# Fitting an antibody to a TonB C-terminal domain

How can one binder satisfy a surface that mixes acidic, basic and greasy side chains? That is the problem posed by this largely helical site on a TonB C-terminal domain-containing protein from Pasteurella. Burying a charge costs it water, while nonpolar groups generally prefer to be covered.

The target, possibly one domain of the protein: MKPLKLLFCLLLTSCTIKETAYSPIKDNHSPPIYSGCEQYGKEQLKRCFQTKISQHIYKYSDTLKSYASDKEEPIKITVFFNIEKTGIVKITSVKPEIMKQDIVDILKRLPPIKPAMNNNKPVTAEFRLPIRIQFSK

The starting antibody Fv: VH: EVQLVESGGGLVQPDGSLRLSCAVSGYTKKDGNALNWIRQAPGKGLEWVASVGYGGSIHYNPSVKGRITISRDDSKNTFYLQMNSLRAEDTAVYYCARENLKIRPRPFDVWGQGTLVTVSS VL: DIQLTQSPSSLSASVGDRVTITCRASQSITFGGVSFLNWYQQKPGKAPKLLIYAADKLQSGVPSRFSGSGSGTDFTLTISSLQPEDFATYYCQQSYYTPRTFGQGTKVEIK

Predicted structure:
């Protein structure tokens, strides 16, 4: 089995593909835009979005202290959610389930989010966000 | 000392409306508390009705969904329970209670004395 | 929804008696080593009062004759030496899921 080598070909340019099949990446897709991230390019927008969501959850995480172990182990949460094409945040699941209502309550406090875009049209974006929270004392 | 005082109960006809109030006094950080309404029909047990959670999220018991609305006035530190389309089975003493979100396991650690709602046919 | 079943529904006892009330949950209400089970006392015409939280922790100001135990699905409230002011109805309550639910109550009456 030979390794695949990818050759970049733009859809609007003529090129010859020889050894490696390489699909052009659809480059008009943008991630959701959190308030305060507007100036960043595509990769930085994604990072900015993930950072802002995590910071929001940490900011309002005081109610999660009731799940913390006395052994000072971190609380590990995985949040599955969509940013709908309307910009509405919709929680699809939370692991562990006991914390779902707390996470729903926290995410309802989000400021407006601009939806993900594909070819200048809003689309639903799906997210898996692992979160680790360490409470001291 | 945190205190809760319910008011607004009384006699109401079926399909009528009534608004209950829960006045909160004493030092309370909203971020670590949730307000709950619990009711008790005459001679019966306790039933959770609704809550205003952390950040203002609202949750209802399915048995009352669509007929009951919870709200608050932060300037008066008061919570409201608007009850519509009342039925005989809504006859009960209505309590407000603080859910302490910073204590495992989030007990109802402060209660008001209750207000009676009677729905007469 | 999580159902809580108390046993017995009522009992008669004398001052000085040891009283035991059980609460069984329809599914486990223990997470991370913490049981999301609370006990309340209610006297006629009065609001409920928190006695025990997290199955076994005594609320401030509650006499030490009250104790709780259990985990998972099975929980017990014990009054080691019943006093005249302890004749009341006792409720267990789960705070694991929404909706919050209560047991049907246990009425402790004077014999």
């Amino acid at each position: 089995m030979k390794p695949l080598k990818l050759l970049f070909c733009l859809l609007l340019t003529s090129c010859t593909i020889k050894e490696t099949a390489y699909s052009p990446i659809k480059d008009n897709h943008s991630p959701p835009i959190y308030s305060g991230c507007e100036q960043y390019g595509k990769e930085q927008l994604k990072r900015c979005f993930q950072t802002k969501i995590s910071q929001h959850i940490y900011k309002y995480s005081d109610t999660l202290k009731s799940y913390a172990s006395d052994k000072e182990e971190p609380i590990k949460i995985t949040v599955f959610f969509n940013i709908e094409k309307t910009g509405i945040v919709k929680i699809t699941s939370v692991k562990p389930e006991i914390m779902k209502q707390d996470i729903v309550d926290i995410l309802k406090r989000l400021p407006p989010i601009k939806p993900a875009m594909n070819n200048n049209k809003p689309v639903t974006a799906e997210f898996r966000l692992p979160i680790r929270i360490q409470f001291s004392k | 000392e945190v205190q809760l005082v319910e008011s607004g109960g009384g006699l109401v006809q079926p399909d009528g409306s009534l608004r209950l109030s829960c006045a909160v006094s004493g030092y309370t950080k909203k971020d670590g508390n949730a307000l709950n309404w619990i009711r008790q029909a005459p001679g019966k047990g306790l039933e959770w009705v609704a809550s205003v959670g952390y950040g203002g999220s609202i949750h209802y018991n399915p048995s009352v969904k669509g007929r009951i609305t919870i709200s608050r006035d932060d300037s008066k530190n008061t919570f409201y329970l608007q009850m519509n389309s009342l039925r005989a089975e809504d006859t009960a003493v209505y309590y407000c209670a603080r859910e302490n979100l910073k204590i495992r396991p989030r007990p109802f650690d402060v209660w008001g004395q209750g207000t009676l709602v009677t729905v007469s046919s | 929804d999580i159902q809580l079943t108390q046993s017995p529904s009522s009992l008669s006892a004398s001052v000085g008696d040891r009283v035991t009330i059980t609460c069984r949950a329809s599914q486990s209400i223990t997470f991370g080593g913490v049981s999301f089970l609370n006990w309340y006392q209610q006297k006629p015409g009065k609001a409920p009062k928190l006695l025990i939280y997290a199955a076994d922790k005594l609320q401030s100001g509650v006499p030490s004759r009250f104790s709780g135990s259990g985990s998972g699905t099975d929980f017990t409230l014990t009054i080691s030496s019943l006093q005249p002011e302890d004749f009341a109805t006792y409720y267990c309550q789960q705070s694991y899921y929404t909706p919050r639910t209560f047991g049907q109550g246990t009425k402790v009456e004077i014999k």

All structures and binding outcomes here come from prediction, and none has been measured. Numbering is sequential along each chain, not by an antibody scheme. Antibody residues are marked VH or VL; unmarked residues belong to the target. Each mutant is compared with the parent, the best design so far.

## 1. VH G53R

What happens when arginine replaces VH G53, a CDR-H2 residue with no steady target contact?

Result: The change is predicted to stabilize the complex, and this mutant becomes the parent. The arginine forms salt bridges with D102 and D105 and rests against D105. VL Y97 gains a hydrogen bond to E97, while VH Y54 leaves T63. Placing a side chain beside D105 plausibly helps, though the charge need not be the reason.

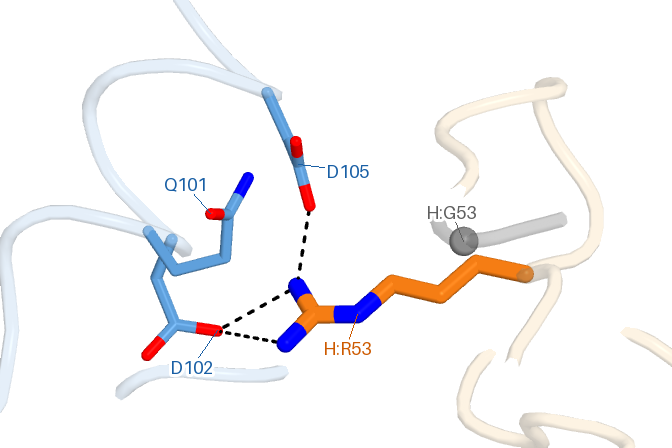
VH G53R near Q101, D102 and D105, with the old side chain gray, the new one orange and target residues blue. Each close-up shows one of several predicted models, with close polar atoms joined by dashes; the discussion ignores those that don't recur across predictions.

## 2. VL Y97S

VL Y97 in CDR-L3 lies against E97 and hydrogen-bonds to it. What does a small serine do here?

Result: Predicted stability is about the same, and the parent stays. Serine makes no steady contact, and VH L101 loses its contact with T63. The bond to E97 seems dispensable, perhaps because water can replace it.

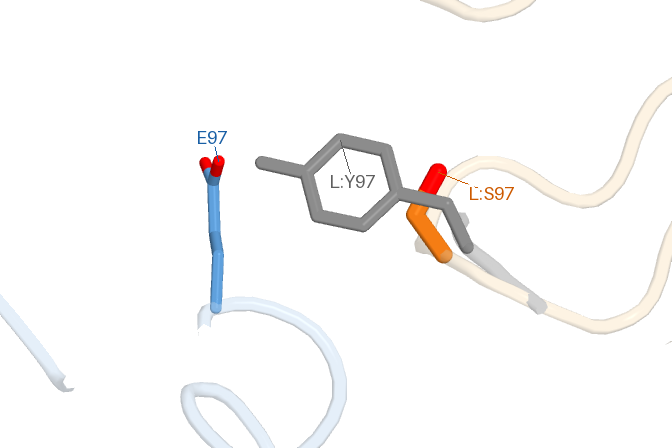
VL Y97S beside E97.

## 3. VH G32Y

VH G32 in CDR-H1 has no consistent partner on the target. How does tyrosine fare in its place?

Result: It is predicted to destabilize the complex, so glycine remains. The tyrosine meets D62 and hydrogen-bonds to it, which does not explain the setback. The loop may need glycine's backbone freedom.

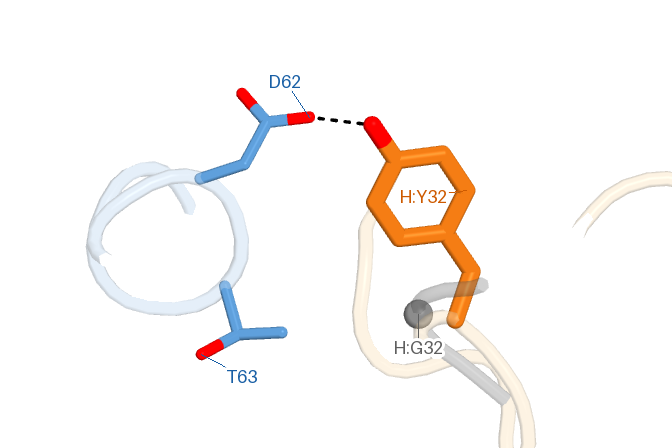
VH G32Y with D62 and T63.

## 4. VH Y54R

In the parent, VH Y54 of CDR-H2 only grazes R109. What follows from making it arginine?

Result: The change is predicted to be damaging and is dropped. The arginine cannot be placed with confidence, so the cause is uncertain. Repulsion from R109 is one possibility.

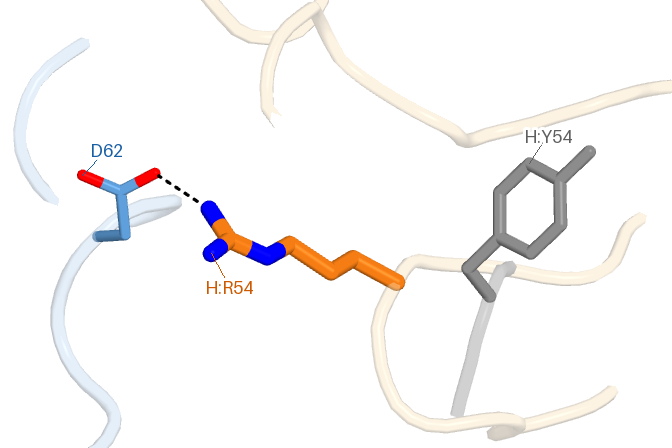
VH Y54R shown with D62.

## 5. VH I103R

VH I103 in CDR-H3 just brushes S66. What is the effect of trading this hydrophobic side chain for arginine?

Result: The mutant is predicted to stabilize the complex greatly and becomes the parent. Arginine also hardly reaches S66, so contacts do not account for the gain. It might suit an exposed position better, or be attracted from a distance by the site's acidic residues.

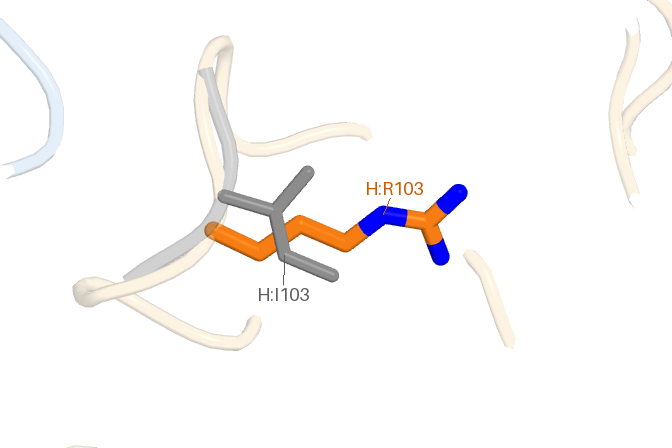
VH I103R, with no target residue near enough to be drawn.

## 6. VL Y96F

VL Y96 in CDR-L3 sits against I98. What if it loses its hydroxyl and becomes phenylalanine?

Result: The change is predicted to be tolerated, without displacing the parent. The ring still covers I98, and VH K102 picks up a contact with T63. The hydroxyl apparently adds little.

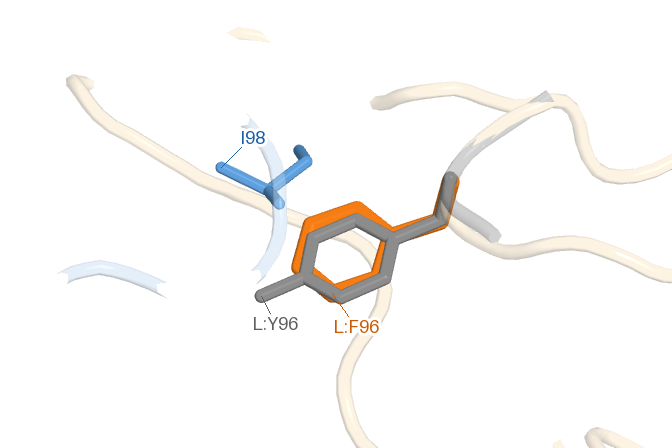
VL Y96F next to I98.

## 7. VH R104T

VH R104 in CDR-H3 leans on S66, hydrogen-bonds to the A68 backbone and forms a salt bridge with D70. How does threonine compare?

Result: No clear difference is predicted, and arginine is retained. Threonine lies against S66 and hydrogen-bonds to its backbone. That closer partnership may offset the lost links to A68 and D70.

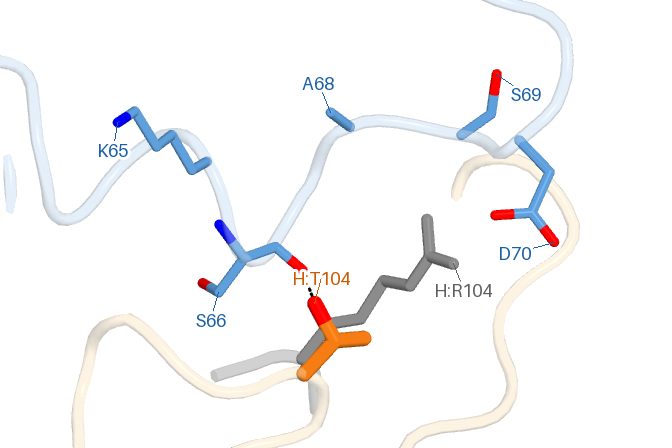
VH R104T alongside K65, S66, A68, S69 and D70.

## 8. VH R53Q

VH R53 forms salt bridges with D102 and D105. What happens with uncharged glutamine?

Result: Glutamine is predicted to be tolerated, and the parent stands. It makes only glancing contact with D105, while VH K102 gains contact with T63. The salt bridges may repay little more than the cost of stripping water from their charges.

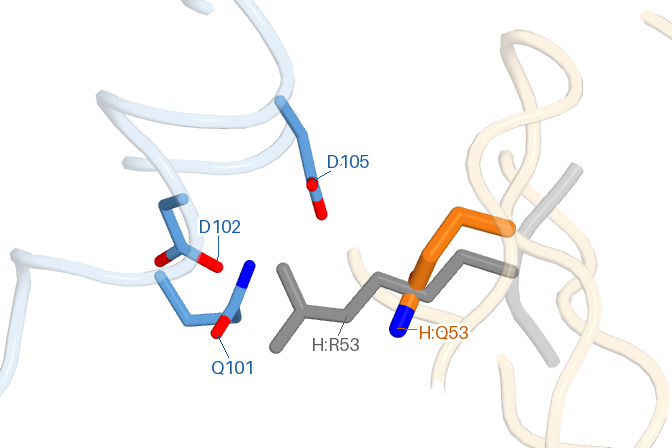
VH R53Q facing Q101, D102 and D105.

## 9. VL G32N

VL G32 in CDR-L1 scarcely touches S69. What does asparagine do at this position?

Result: The change is predicted to be advantageous and is carried into the new parent. Asparagine hydrogen-bonds to the Y67 backbone and settles against S69, and VH K102 gains contact with T63. The short amide probably helps by anchoring the loop where the target's helix ends.

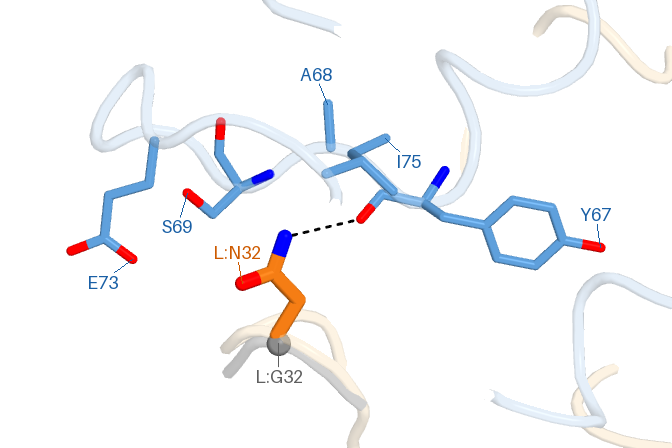
VL G32N with Y67, A68, S69, E73 and I75.

## 10. VH R53N

VH R53 now rests on Q101 while pairing with D102 and D105. How does the shorter asparagine perform?

Result: The complex is predicted to be about as stable, so arginine stays. Asparagine hydrogen-bonds to D105. VH H59 switches its hydrogen bond from Q101 to D105, VH S57 trades its backbone bond to D105 for packing, and VH K102 reaches K65. This polar network seems able to rearrange at little cost.

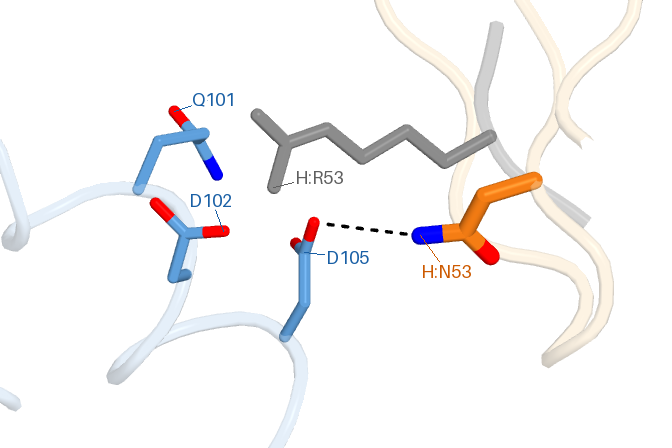
VH R53N near Q101, D102 and D105.

## 11. VH K102T

VH K102 in CDR-H3 lies across D62 and T63, with a salt bridge to D62. What if it becomes threonine?

Result: The change is predicted to be neutral and is not adopted. Threonine keeps only the packing against D62, suggesting that this salt bridge also contributes little.

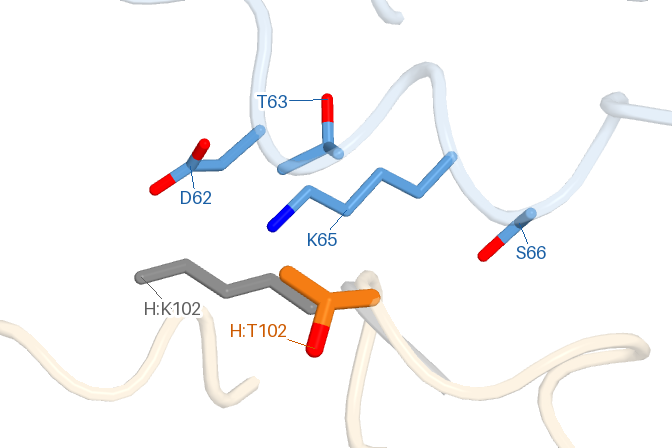
VH K102T with D62, T63, K65 and S66.

## 12. VL G33S

VL G33 in CDR-L1 makes no lasting target contact. Does serine alter anything?

Result: Serine is predicted to be tolerated, but the parent is kept. It finds no steady partner either, and VL N32 slips away from S69. That contact may therefore matter less than the asparagine's backbone hydrogen bond.

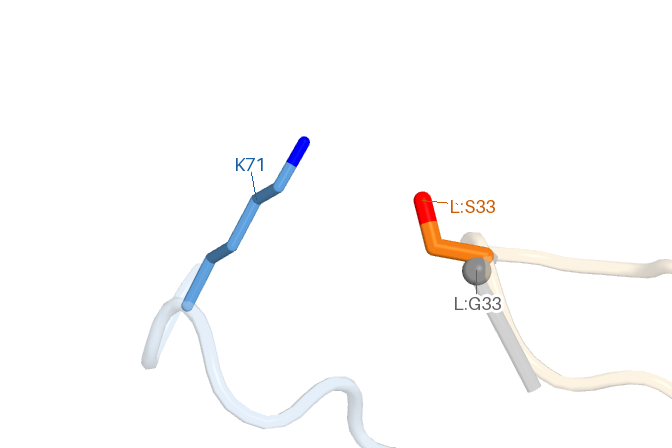
VL G33S shown with K71.

## 13. VH R104Y

VH R104 still engages S66, the A68 backbone and D70. How does tyrosine fare?

Result: It is predicted to destabilize the complex severely and is discarded. Tyrosine touches only S66, and VH L101 and VH R106 lose, respectively, a backbone hydrogen bond and packing with S66. Threonine gave up the D70 salt bridge harmlessly, so the likelier cause is a bulky ring disturbing how CDR-H3 sits.

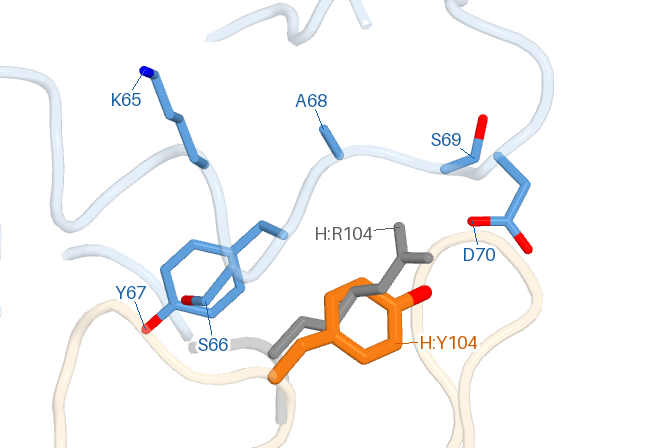
VH R104Y beside the target stretch from K65 to D70.

## 14. VH R53L

VH R53 contacts Q101, D102 and D105. What happens with leucine, whose side chain cannot hydrogen-bond?

Result: Predicted stability hardly moves, and the parent remains. Leucine packs against D105, while VH S57 and VH H59 rearrange as they do with asparagine. Since charged, polar and nonpolar residues perform alike, the earlier gain probably comes from filling space or restraining the loop once glycine is gone.

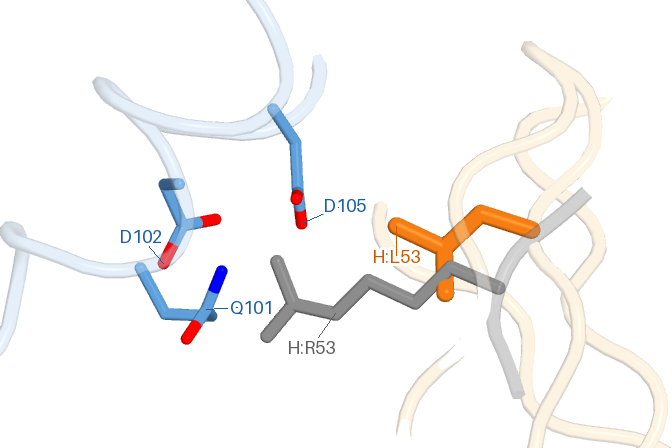
VH R53L with Q101, D102 and D105.

## 15. VL Y96D

The ring of VL Y96 covers I98. What is the effect of aspartate there?

Result: The change is predicted to be highly damaging and is not kept. Aspartate touches I98 and Y67 and hydrogen-bonds to Y67; VH R53 gains packing with D105, and VH K102 leaves T63. Given that phenylalanine is tolerated, the likely problem is a charge replacing a ring against a hydrophobic patch.

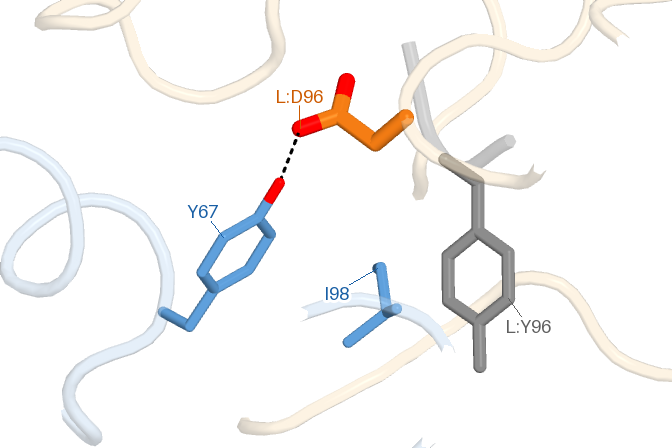
VL Y96D near Y67 and I98.

## What does this target want from a binder?

The best design combines VH G53R, VH I103R and VL G32N. It is predicted to be far more stable in complex than the starting Fv, with moderate confidence in the modelled interface.

Its sequence: VH: EVQLVESGGGLVQPDGSLRLSCAVSGYTKKDGNALNWIRQAPGKGLEWVASVRYGGSIHYNPSVKGRITISRDDSKNTFYLQMNSLRAEDTAVYYCARENLKRRPRPFDVWGQGTLVTVSS VL: DIQLTQSPSSLSASVGDRVTITCRASQSITFNGVSFLNWYQQKPGKAPKLLIYAADKLQSGVPSRFSGSGSGTDFTLTISSLQPEDFATYYCQQSYYTPRTFGQGTKVEIK

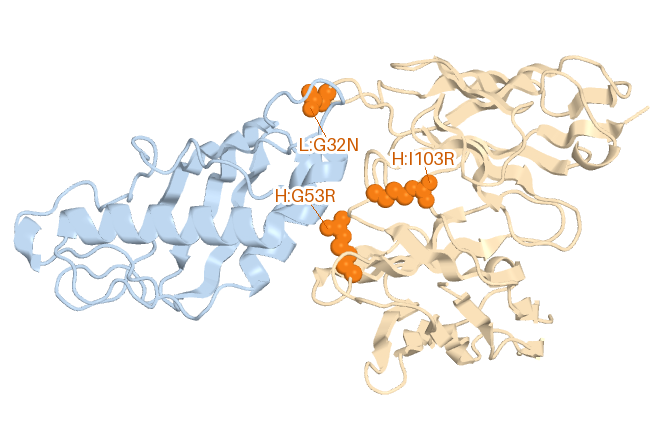
The final complex, with the target pale blue, the binder pale orange and side chains that differ from the start as orange spheres.

The predictions favor aromatic cover for the patch formed by Y67, P96, I98 and M99. VL F31 and VL F36 supply much of it, though neither is varied here, and VL 96 accepts tyrosine or phenylalanine. Nearby, asparagine at VL 32 suits the Y67 backbone.

CDR-H3 holds the stretch from D62 to D70, with the untested VH R106 bonding to T63, S66, Y67 and D102. The predictions favor arginine over isoleucine at VH 103 and accept arginine or threonine at VH 104. Beside D105, arginine at VH 53 improves on glycine, and glutamine, asparagine and leucine do about as well. None of the salt bridges tested appears essential.

The predictions argue most strongly against aspartate at VL 96 and tyrosine at VH 104, and also against tyrosine at VH 32 and arginine at VH 54. An added hydrogen bond is no guarantee of tighter predicted binding if the side chain is a poor match for its surroundings.